# Antibody edits against bacterial thioredoxin

The target is bacterial thioredoxin: MEKISLADLDQKLLSSTFVILDFSSPGCAPCQKIAQGLPALLAELHPAAITAYEVDITREALIASRFFVLGVPTLILFKEGLEIGRFNSLPKTDTIKRLLS

The starting antibody Fv, numbered sequentially along each chain: VH: QVQLQESGPGLVKPSETLSLTCTVSGGSISGSVWSWIRQPPGKGLEWIGYINYLGRTKYNPSLKSRVTISVDTSKKQFSLKLSSVTAADTAVYYCARVDSLLFSPGLDIWGQGTMVTVSS VL: QSALTQPASVSGSPGQSITISCTGTSSDVGDYNYVSWYQQHPGKAPKFMIYDDSKRASGVSNRFSGSKSGNTASLTISGLQAEDEADYYCSSDTSTTPFAFGGGTKLTVL

Predicted structure:
């Protein structure tokens, strides 16, 4: 999963209609489980084009602060650069489908 | 070491605006989230709101209509304004830092607090 | 009322262990919604004690431990000392507010 920096943030949030930011830190076991499960979740959503990026909060504190990410794991779903959902665990496919509609 | 210090008037008249400043020393204000909390005498803690380095805010829904938090990163300060105060707003007011490296939010550094009394 | 429920008071004798509970819904105190604990002595600011349910903040004695079972987080103080007499608050993010404190528990050391 591509990692993103503050310099790229605004461009990447508009890189597709839907974007997921996966906020994580090194050594976070729950974060690793989300990263392992996220590709399968995205495949289940597959008429929707969703691009996912990883944000390492130990390197990108300004990105974390911008979105009020106060803990990891955190997944944020954006539509056209605007936050439409936020999760502290890997959501079920139906939950995401309802937000995409 | 990061340290926080509240400042502002200790006495405010009813219907006026309570105004406090938190000064951050020993570190940067950027990259963190900053919070205001209050505690009426003999009562529990109540979260007021928080602000990031871009000036974006989130507020306790119970106070949202009367509260404004702002930040001045060059002065290493963030502030609280609470409008239309009543005796119910009498409390110790704290500023605090939110530690973003946790799995859930935690207020890891607190100011010493300042008592604000609302009285005519 | 707070979304996080704590007993109003607990007491114990020096040398004993006591536990303070913090109960909420599964969305407020559940598998992925972690709890922090604060200690507050009279007239002082709260002190950050426990985070992520069970991790001790820097400089906190190993007599303090946190745990969680179901929708209840617990702060346990072993080897109780007179200086442990204080108010204790839990906190988490909840469905209704980004920070919620429990109502607080007064610990008395008899």
């Amino acid at each position: 999963m591509e990692k993103i920096s503050l310099a790229d943030l605004d461009q990447k949030l508009l890189s597709s209609t839907f974007v997921i930011l996966d906020f994580s830190s090194p050594g976070c076991a729950p974060c690793q489980k989300i990263a392992q499960g996220l590709p399968a979740l995205l495949a289940e959503l597959h008429p929707a084009a969703i691009t996912a990026y990883e944000v390492d909060i130990t390197r990108e504190a300004l990105i974390a602060s911008r979105f009020f990410v106060l803990g990891v794991p955190t997944l944020i779903l954006f539509k056209e650069g605007l936050e439409i959902g936020r999760f502290n665990s890997l959501p079920k496919t139906d939950t995401i489908k309802r937000l995409l509609s | 070491q990061v340290q926080l210090q509240e400042s502002g008037p200790g006495l405010v008249k009813p219907s006026e605006t309570l105004s406090l400043t938190c000064t951050v020393s020993g570190g940067s204000i950027s990259g963190s989230v900053w919070s205001w909390i209050r505690q009426p005498p003999g009562k529990g803690l109540e979260w007021i709101g928080y602000i990031n380095y871009l000036g974006r805010t989130k507020y306790n829904p119970s106070l949202k209509s009367r509260v404004t938090i702002s930040v001045d990163t060059s002065k290493k300060q963030f502030s609280l304004k609470l409008s239309s105060v009543t005796a119910a707003d009498t409390a110790v007011y704290y500023c605090a830092r939110v530690d973003s490296l946790l799995f859930s939010p935690g207020l890891d550094i607190w100011g010493q607090g300042t008592m604000v009394t609302v009285s005519s | 009322q707070s979304a996080l429920t704590q007993p109003a008071s607990v007491s114990g004798s020096p040398g004993q262990s006591i536990t303070i509970s913090c109960t909420g819904t599964s969305s407020d105190v559940g598998d992925y919604n972690y709890v922090s604990w604060y200690q507050q002595h009279p007239g002082k600011a709260p002190k950050f004690m426990i985070y992520d349910d069970s991790k001790r903040a820097s400089g906190v004695s190993n007599r303090f431990s946190g745990s969680k079972s179901g929708n209840t987080a617990s702060l346990t103080i072993s080897g109780l000392q007179a200086e442990d007499e204080a108010d204790y608050y839990c906190s988490s993010d909840t469905s209704t507010t980004p920070f919620a404190f429990g109502g607080g528990t007064k610990l008395t050391v008899l």

Every structure and outcome here is a computer prediction, not a laboratory measurement.

## CDR-H1 and CDR-L1

Q: Is heavy Gly31Asn an upgrade on the starting design, our first baseline?

A: No, a predicted downgrade. Heavy Gly31 in CDR-H1 grazes target helix residues Ala61, Leu62 and Ser65, and with Asn the model cannot place the antibody reliably. A side chain may crowd the helix, or the loop may need glycine's flexibility.

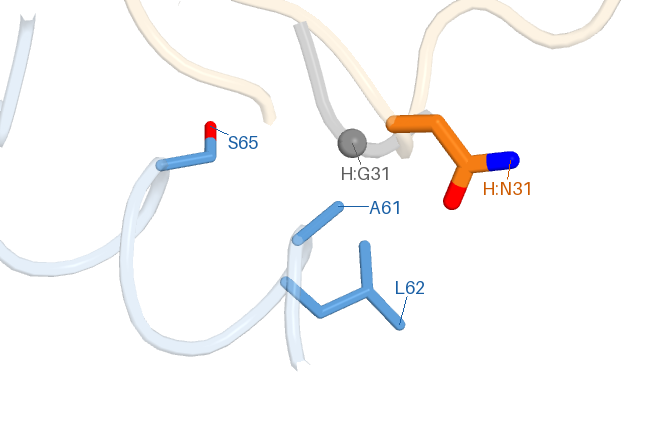
Heavy Gly31Asn near target Ala61, Leu62 and Ser65, with the old side chain gray, the new one orange and target residues blue. Each close-up shows one of several predicted models, with close polar atoms joined by dashes; a bond that most other predictions lack is treated as absent in the text.

Q: Is heavy Gly31Trp + Ser100Ala better, worse or the same as the baseline?

A: Worse, by prediction. Besides the glycine's light helix contacts, heavy Ser100 in CDR-H3 brushes target Ile57 and the Val69 to Gly71 loop. The variant has no dependable pose. Bulk at heavy 31 is a plausible cause, though Ala could contribute.

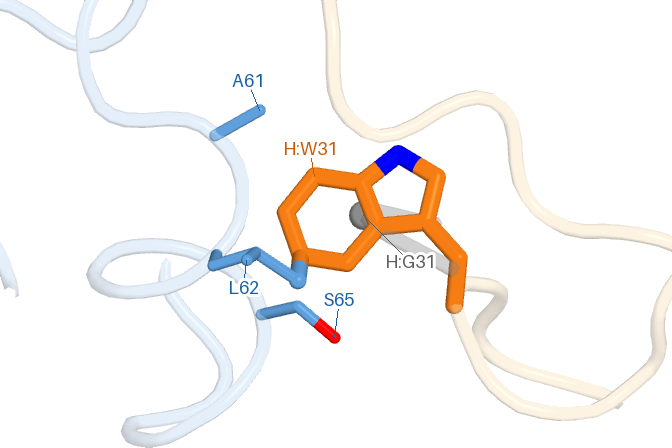
Heavy Gly31Trp beside target Ala61, Leu62 and Ser65.

Q: Is light Asn33His neutral for binding?

A: No, it is predicted to be beneficial, and it becomes the baseline. Light Asn33 in CDR-L1 only skims target Asn88, and His makes no consistent contact, so the contacts do not explain the gain.

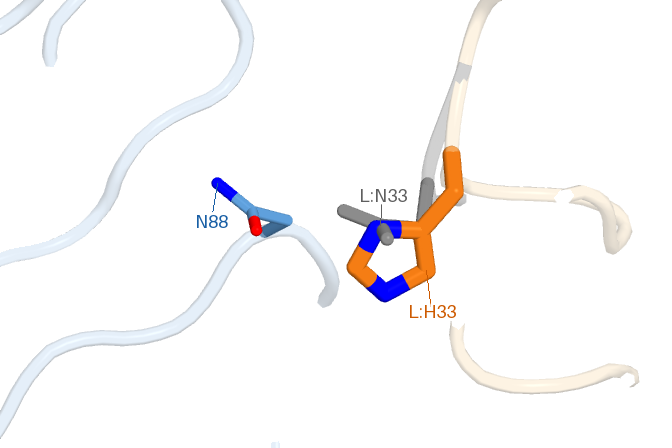
Light Asn33His near target Asn88.

## CDR-H3 and its surroundings

Q: Is heavy Asp99Leu + Pro105Leu an upgrade?

A: No, a large predicted downgrade. In CDR-H3, heavy Pro105 rests against target Leu70, while heavy Asp99 hardly reaches it. Leucines might seem to suit that hydrophobic partner, but the pose becomes uncertain. Either could crowd or reshape the binder loop.

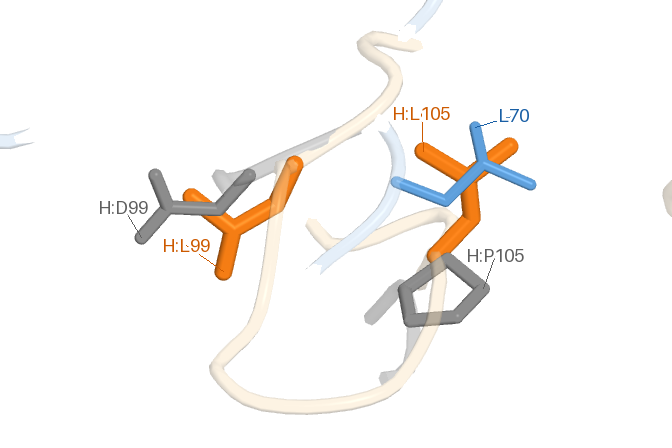
Heavy Asp99Leu + Pro105Leu around target Leu70.

Q: How does heavy Leu102Met + Phe103Met compare with the baseline?

A: About the same in the model, so the baseline stays. Heavy 102 keeps its backbone hydrogen bond to target Val72, a bond that needs no particular side chain. Heavy Phe103 lies against target Cys28 and Pro30, and Met against Pro30 and Val72, apparently trading one hydrophobic fit for another.

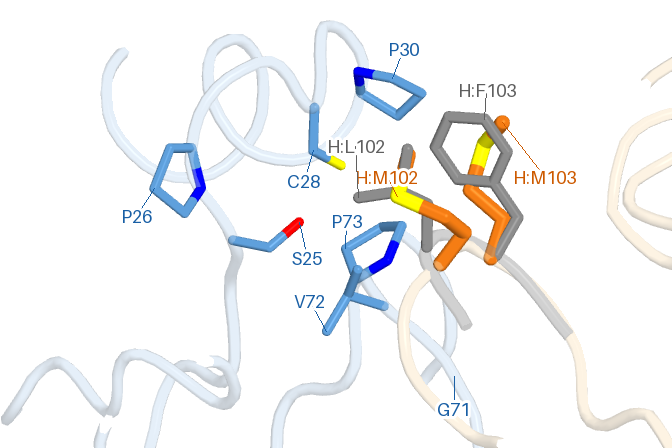
Heavy Leu102Met + Phe103Met near target Cys28, Pro30 and Val72.

Q: Is heavy Gly31Tyr + Asp99Tyr a neutral change?

A: No, it is computed to be detrimental. The original residues lightly touch the target helix and Leu70, respectively, and the tyrosines leave no trustworthy pose. This again fits limited room at heavy 31, but the edits cannot be separated.

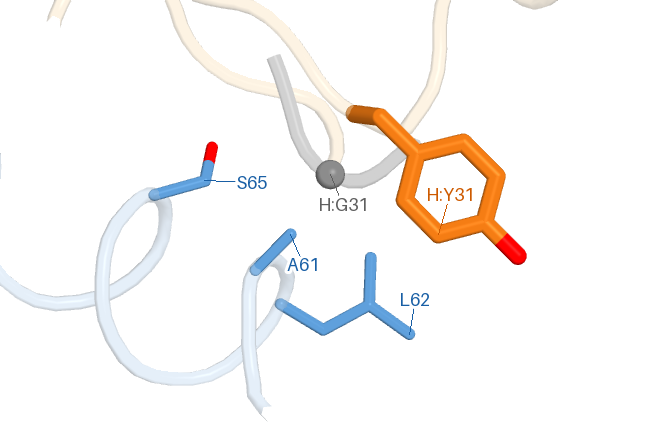
Heavy Gly31Tyr beside target Ala61, Leu62 and Ser65.

Q: Is heavy Ser104Gly + Pro105Ala an upgrade?

A: Yes, a predicted upgrade, and both edits join the baseline. Like Ser before it, heavy Gly104 just grazes target Leu70 and Gly71, and heavy Ala105 inherits proline's contact with Leu70. The contacts look unchanged, so any explanation is tentative: a more flexible loop may settle more comfortably.

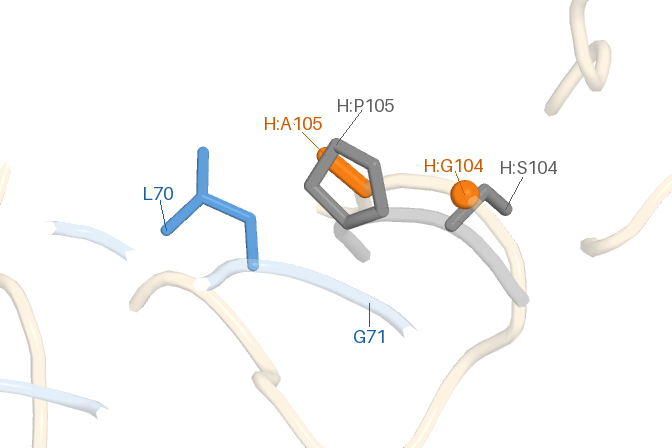
Heavy Ser104Gly + Pro105Ala beside target Leu70 and Gly71.

## The heavy chain along the target helix and Leu70 loop

Q: Is heavy Leu54Phe + Gly104Asp better, worse or the same?

A: Much worse, the model predicts. Heavy Leu54 in CDR-H2 leans on target Arg66, and heavy Gly104 sits by target Leu70 and Gly71. The variant's placement is unresolved. The larger ring may fit poorly, or Asp may bring charge too near a nonpolar surface.

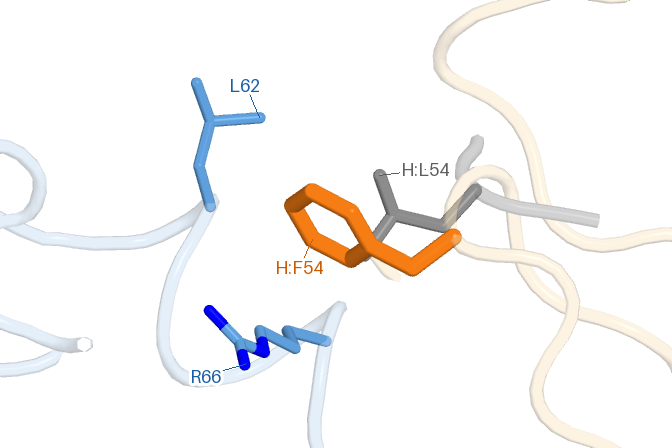
Heavy Leu54Phe near target Leu62 and Arg66.

Q: Is heavy Asn52Asp + Ala105Leu neutral?

A: No, it is predicted to be strongly detrimental. Heavy Asn52 in CDR-H2 hydrogen-bonds to the backbone of target Ser65 and Arg66 and contacts Phe68, while heavy Ala105 meets target Leu70. No reliable pose remains. Asp lacks the amide that can donate to backbone carbonyls, and Leu may be oversized, so either could be responsible.

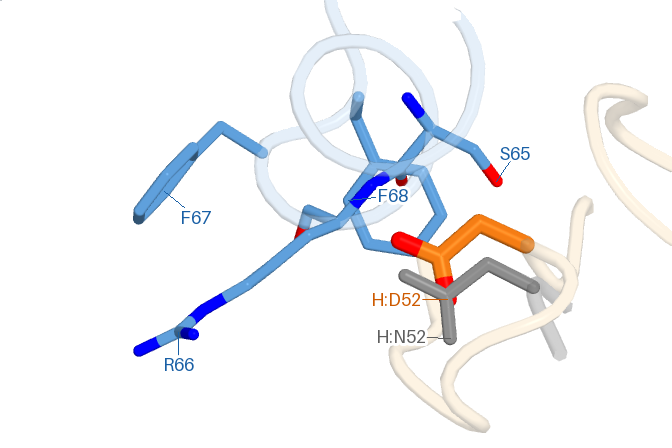
Heavy Asn52Asp, overlaid on the earlier pose, beside target Ser65, Arg66 and Phe68.

Q: Is heavy Gly31Asn + Leu54Ser an upgrade?

A: No, a steep predicted downgrade, with no clear binding pose. Both positions face the target helix. Heavy Gly31Asn was already unfavorable alone, and small, polar Ser probably cannot reproduce leucine's contact with target Arg66.

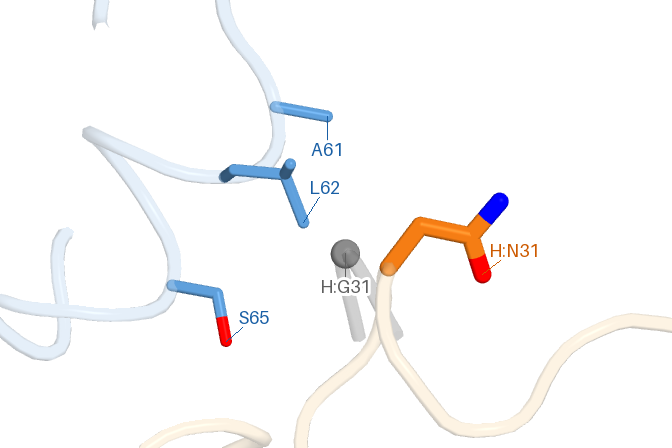
Heavy Gly31Asn, overlaid on the earlier pose, near target Ala61, Leu62 and Ser65.

Q: Does heavy Ser32Gly + Val33Ala bind better, worse or the same?

A: Far worse, by prediction. In CDR-H1, heavy Ser32 makes a backbone hydrogen bond with target Ser65, and heavy Val33 nestles against target Phe68 and Leu70. The model cannot settle on a pose for the variant. Ala offers less hydrophobic surface, and Gly may loosen the loop.

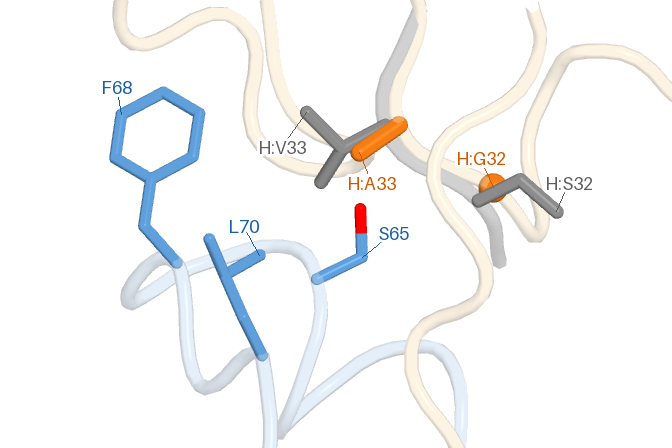
Heavy Ser32Gly + Val33Ala, overlaid on the earlier pose, by target Ser65, Phe68 and Leu70.

Q: Is heavy Tyr53Asp neutral for binding?

A: No, it is computed to be very detrimental. Heavy Tyr53 in CDR-H2 lies against target Leu62 and Ser65 and hydrogen-bonds to the Leu62 backbone. With Asp the pose is uncertain, probably because a short, charged side chain supplies neither the ring's surface nor its reach.

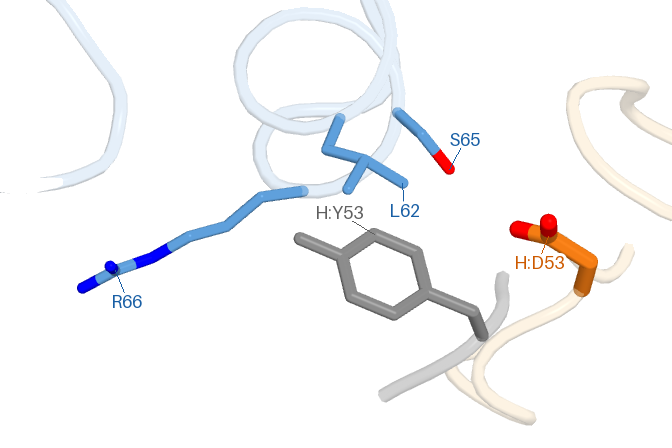
Heavy Tyr53Asp near target Leu62, Ser65 and Arg66.

Q: Is heavy Leu54Phe + Arg56Tyr an upgrade?

A: No, a major predicted downgrade. Both CDR-H2 residues meet target Arg66. Heavy Arg56 hydrogen-bonds to its backbone despite their like charges, and also contacts target Phe68. Tyr removes the repulsion, yet the variant has no convincing pose. The bond may matter more than the charge, or Phe may be the problem.

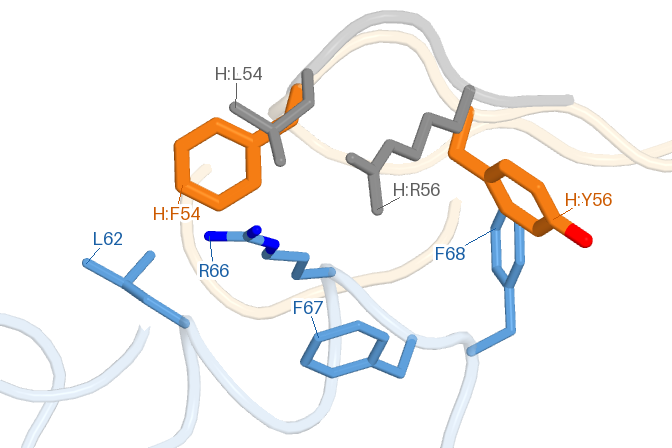
Heavy Leu54Phe + Arg56Tyr, overlaid on the earlier pose, near target Arg66 and Phe68.

## The CDR-H3 tip and the flanking loops

Q: Is heavy Leu102His + Phe103Pro better, worse or the same?

A: Worse, in the model. Heavy 102 shifts from grazing target Val72 to grazing Leu70. Heavy 103 keeps target Val72 but exchanges Cys28 for Ile57, and heavy Ala105 loses its contact with target Leu70. The loop seems to rearrange, perhaps because proline constrains its backbone.

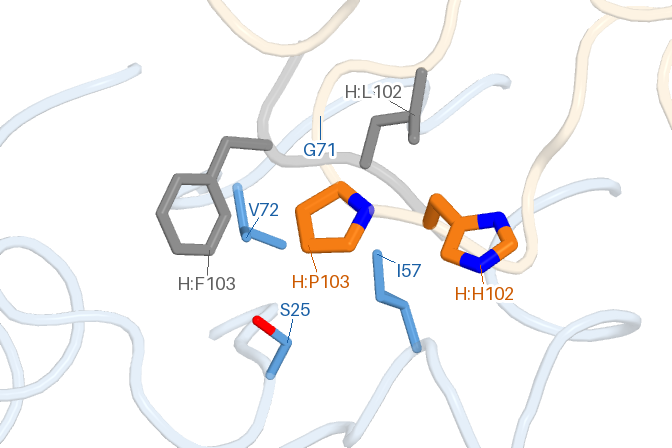
Heavy Leu102His + Phe103Pro near target Ile57 and Val72, with the old binder overlaid on the new pose.

Q: Is heavy Val33His + Tyr53Trp a neutral change?

A: No, it is predicted to be highly detrimental. Heavy Val33 fits against target Phe68 and Leu70, and heavy Tyr53 against target Leu62 and Ser65. The variant cannot be positioned with confidence. His is larger and more polar than Val, while Trp adds bulk and lacks tyrosine's hydroxyl, so either might spoil the fit.

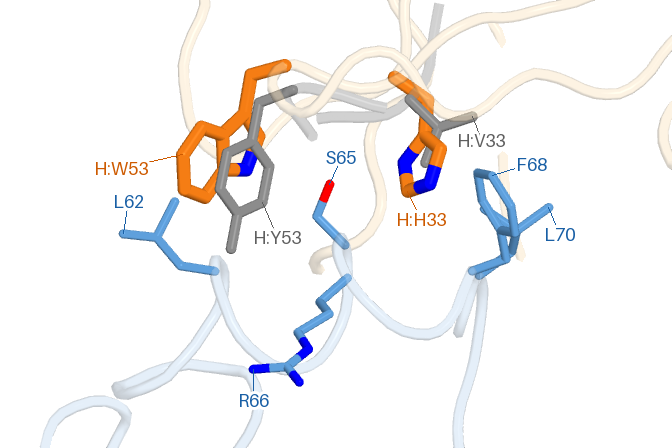
Heavy Val33His + Tyr53Trp by target Leu62, Ser65, Phe68 and Leu70.

Q: Is heavy Ser100Ile + Leu102Gly an upgrade?

A: Yes, a large predicted upgrade, and both edits enter the baseline. Heavy Ser100 only brushes target Val69 and Leu70, whereas Ile packs against Ile57 and Leu70. Heavy 102 swaps faint contact with target Val72 for faint contact with Ser25 and Ile57, and heavy Phe103 gains target Ser25. Ile plausibly fills a hydrophobic gap while Gly lets the loop adjust, though neither is tried alone.

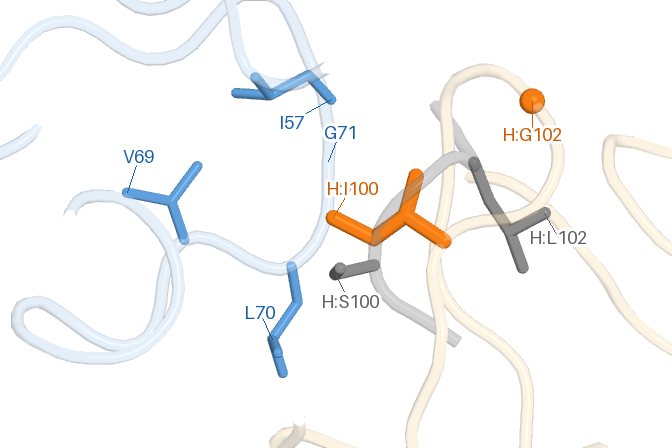
Heavy Ser100Ile + Leu102Gly near target Ile57, Val69 and Leu70.

Q: Is heavy Tyr53Ile better, worse or the same?

A: Worse, by prediction. Ile only skims target Leu62, giving up tyrosine's hydrogen bond and its contact with target Ser65. Heavy Asn52 also stops packing against that serine. Taken with the Asp result, this suggests the site needs tyrosine's shape and hydroxyl, beyond mere hydrophobicity.

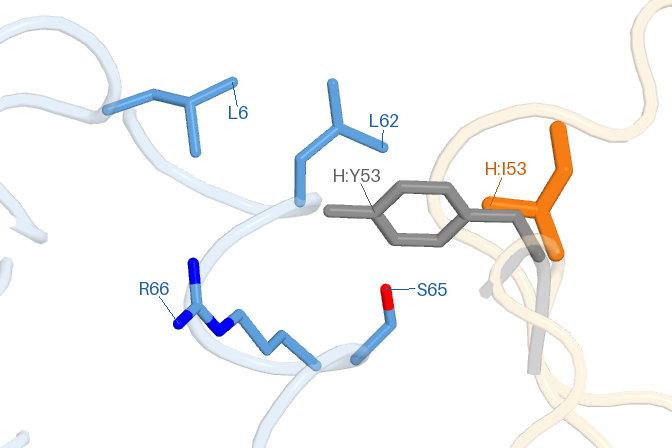
Heavy Tyr53Ile near target Leu62, Ser65 and Arg66.

Q: Is heavy Ser32Leu + light Tyr32Val neutral?

A: Yes, roughly neutral in the model, so the baseline stays. Heavy Leu32 keeps the backbone hydrogen bond with target Ser65 and adds packing against Ala64 and Ser65. In CDR-L1, light Val32 retains target Pro73 and Asn88 but loses Pro30. The changes may offset each other, or both may matter little.

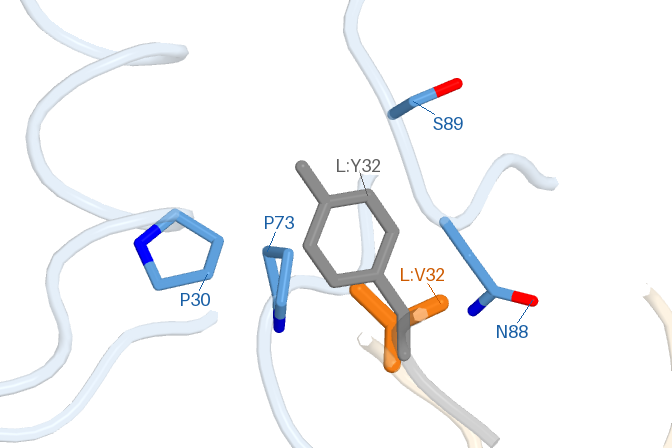
Light Tyr32Val near target Pro30, Pro73 and Asn88.

## What this target wants

The best design carries heavy Ser100Ile + Leu102Gly + Ser104Gly + Pro105Ala and light Asn33His. It is predicted to bind far better than the start, with a confidently modelled interface.

Its sequence is: VH: QVQLQESGPGLVKPSETLSLTCTVSGGSISGSVWSWIRQPPGKGLEWIGYINYLGRTKYNPSLKSRVTISVDTSKKQFSLKLSSVTAADTAVYYCARVDILGFGAGLDIWGQGTMVTVSS VL: QSALTQPASVSGSPGQSITISCTGTSSDVGDYHYVSWYQQHPGKAPKFMIYDDSKRASGVSNRFSGSKSGNTASLTISGLQAEDEADYYCSSDTSTTPFAFGGGTKLTVL

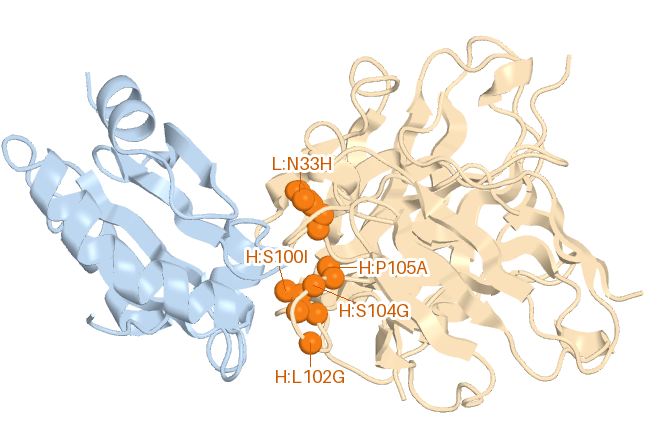
The final complex, with the target pale blue, the binder pale orange and side chains that differ from the start as orange spheres.

Along the target helix and adjoining Phe68, the predictions favor keeping the original residues. Heavy Asn52, Tyr53 and Arg56 hydrogen-bond to the target backbone, while heavy Val33, Tyr50, Leu54 and Lys58 add packing. The clearest preferences, backed by single edits, are glycine at heavy 31 and tyrosine at heavy 53.

In CDR-H3, they favor hydrophobic side chains among small residues. Heavy Ile100 meets target Ile57 and Leu70, heavy Phe103 covers target Cys28 and Val72, and heavy Ala105 lies against target Leu70, with glycines at heavy 102 and 104. Heavy 103 and 105 also form backbone hydrogen bonds with target Val72 and Leu70, respectively. On the light chain, Tyr32 meets target Pro73 and Asn88, where Val also appears tolerable, Tyr34 bonds to the target Val72 backbone, and His33 is favored for reasons the contacts leave unclear.

The predictions argue against enlarging heavy 31 or putting Asp or Ile at heavy 53. On the weaker evidence of paired edits, they also discourage replacing heavy Val33, Asn52, Leu54, Arg56 or Asp99, and placing Pro at heavy 103, Asp at heavy 104 or Leu at heavy 105.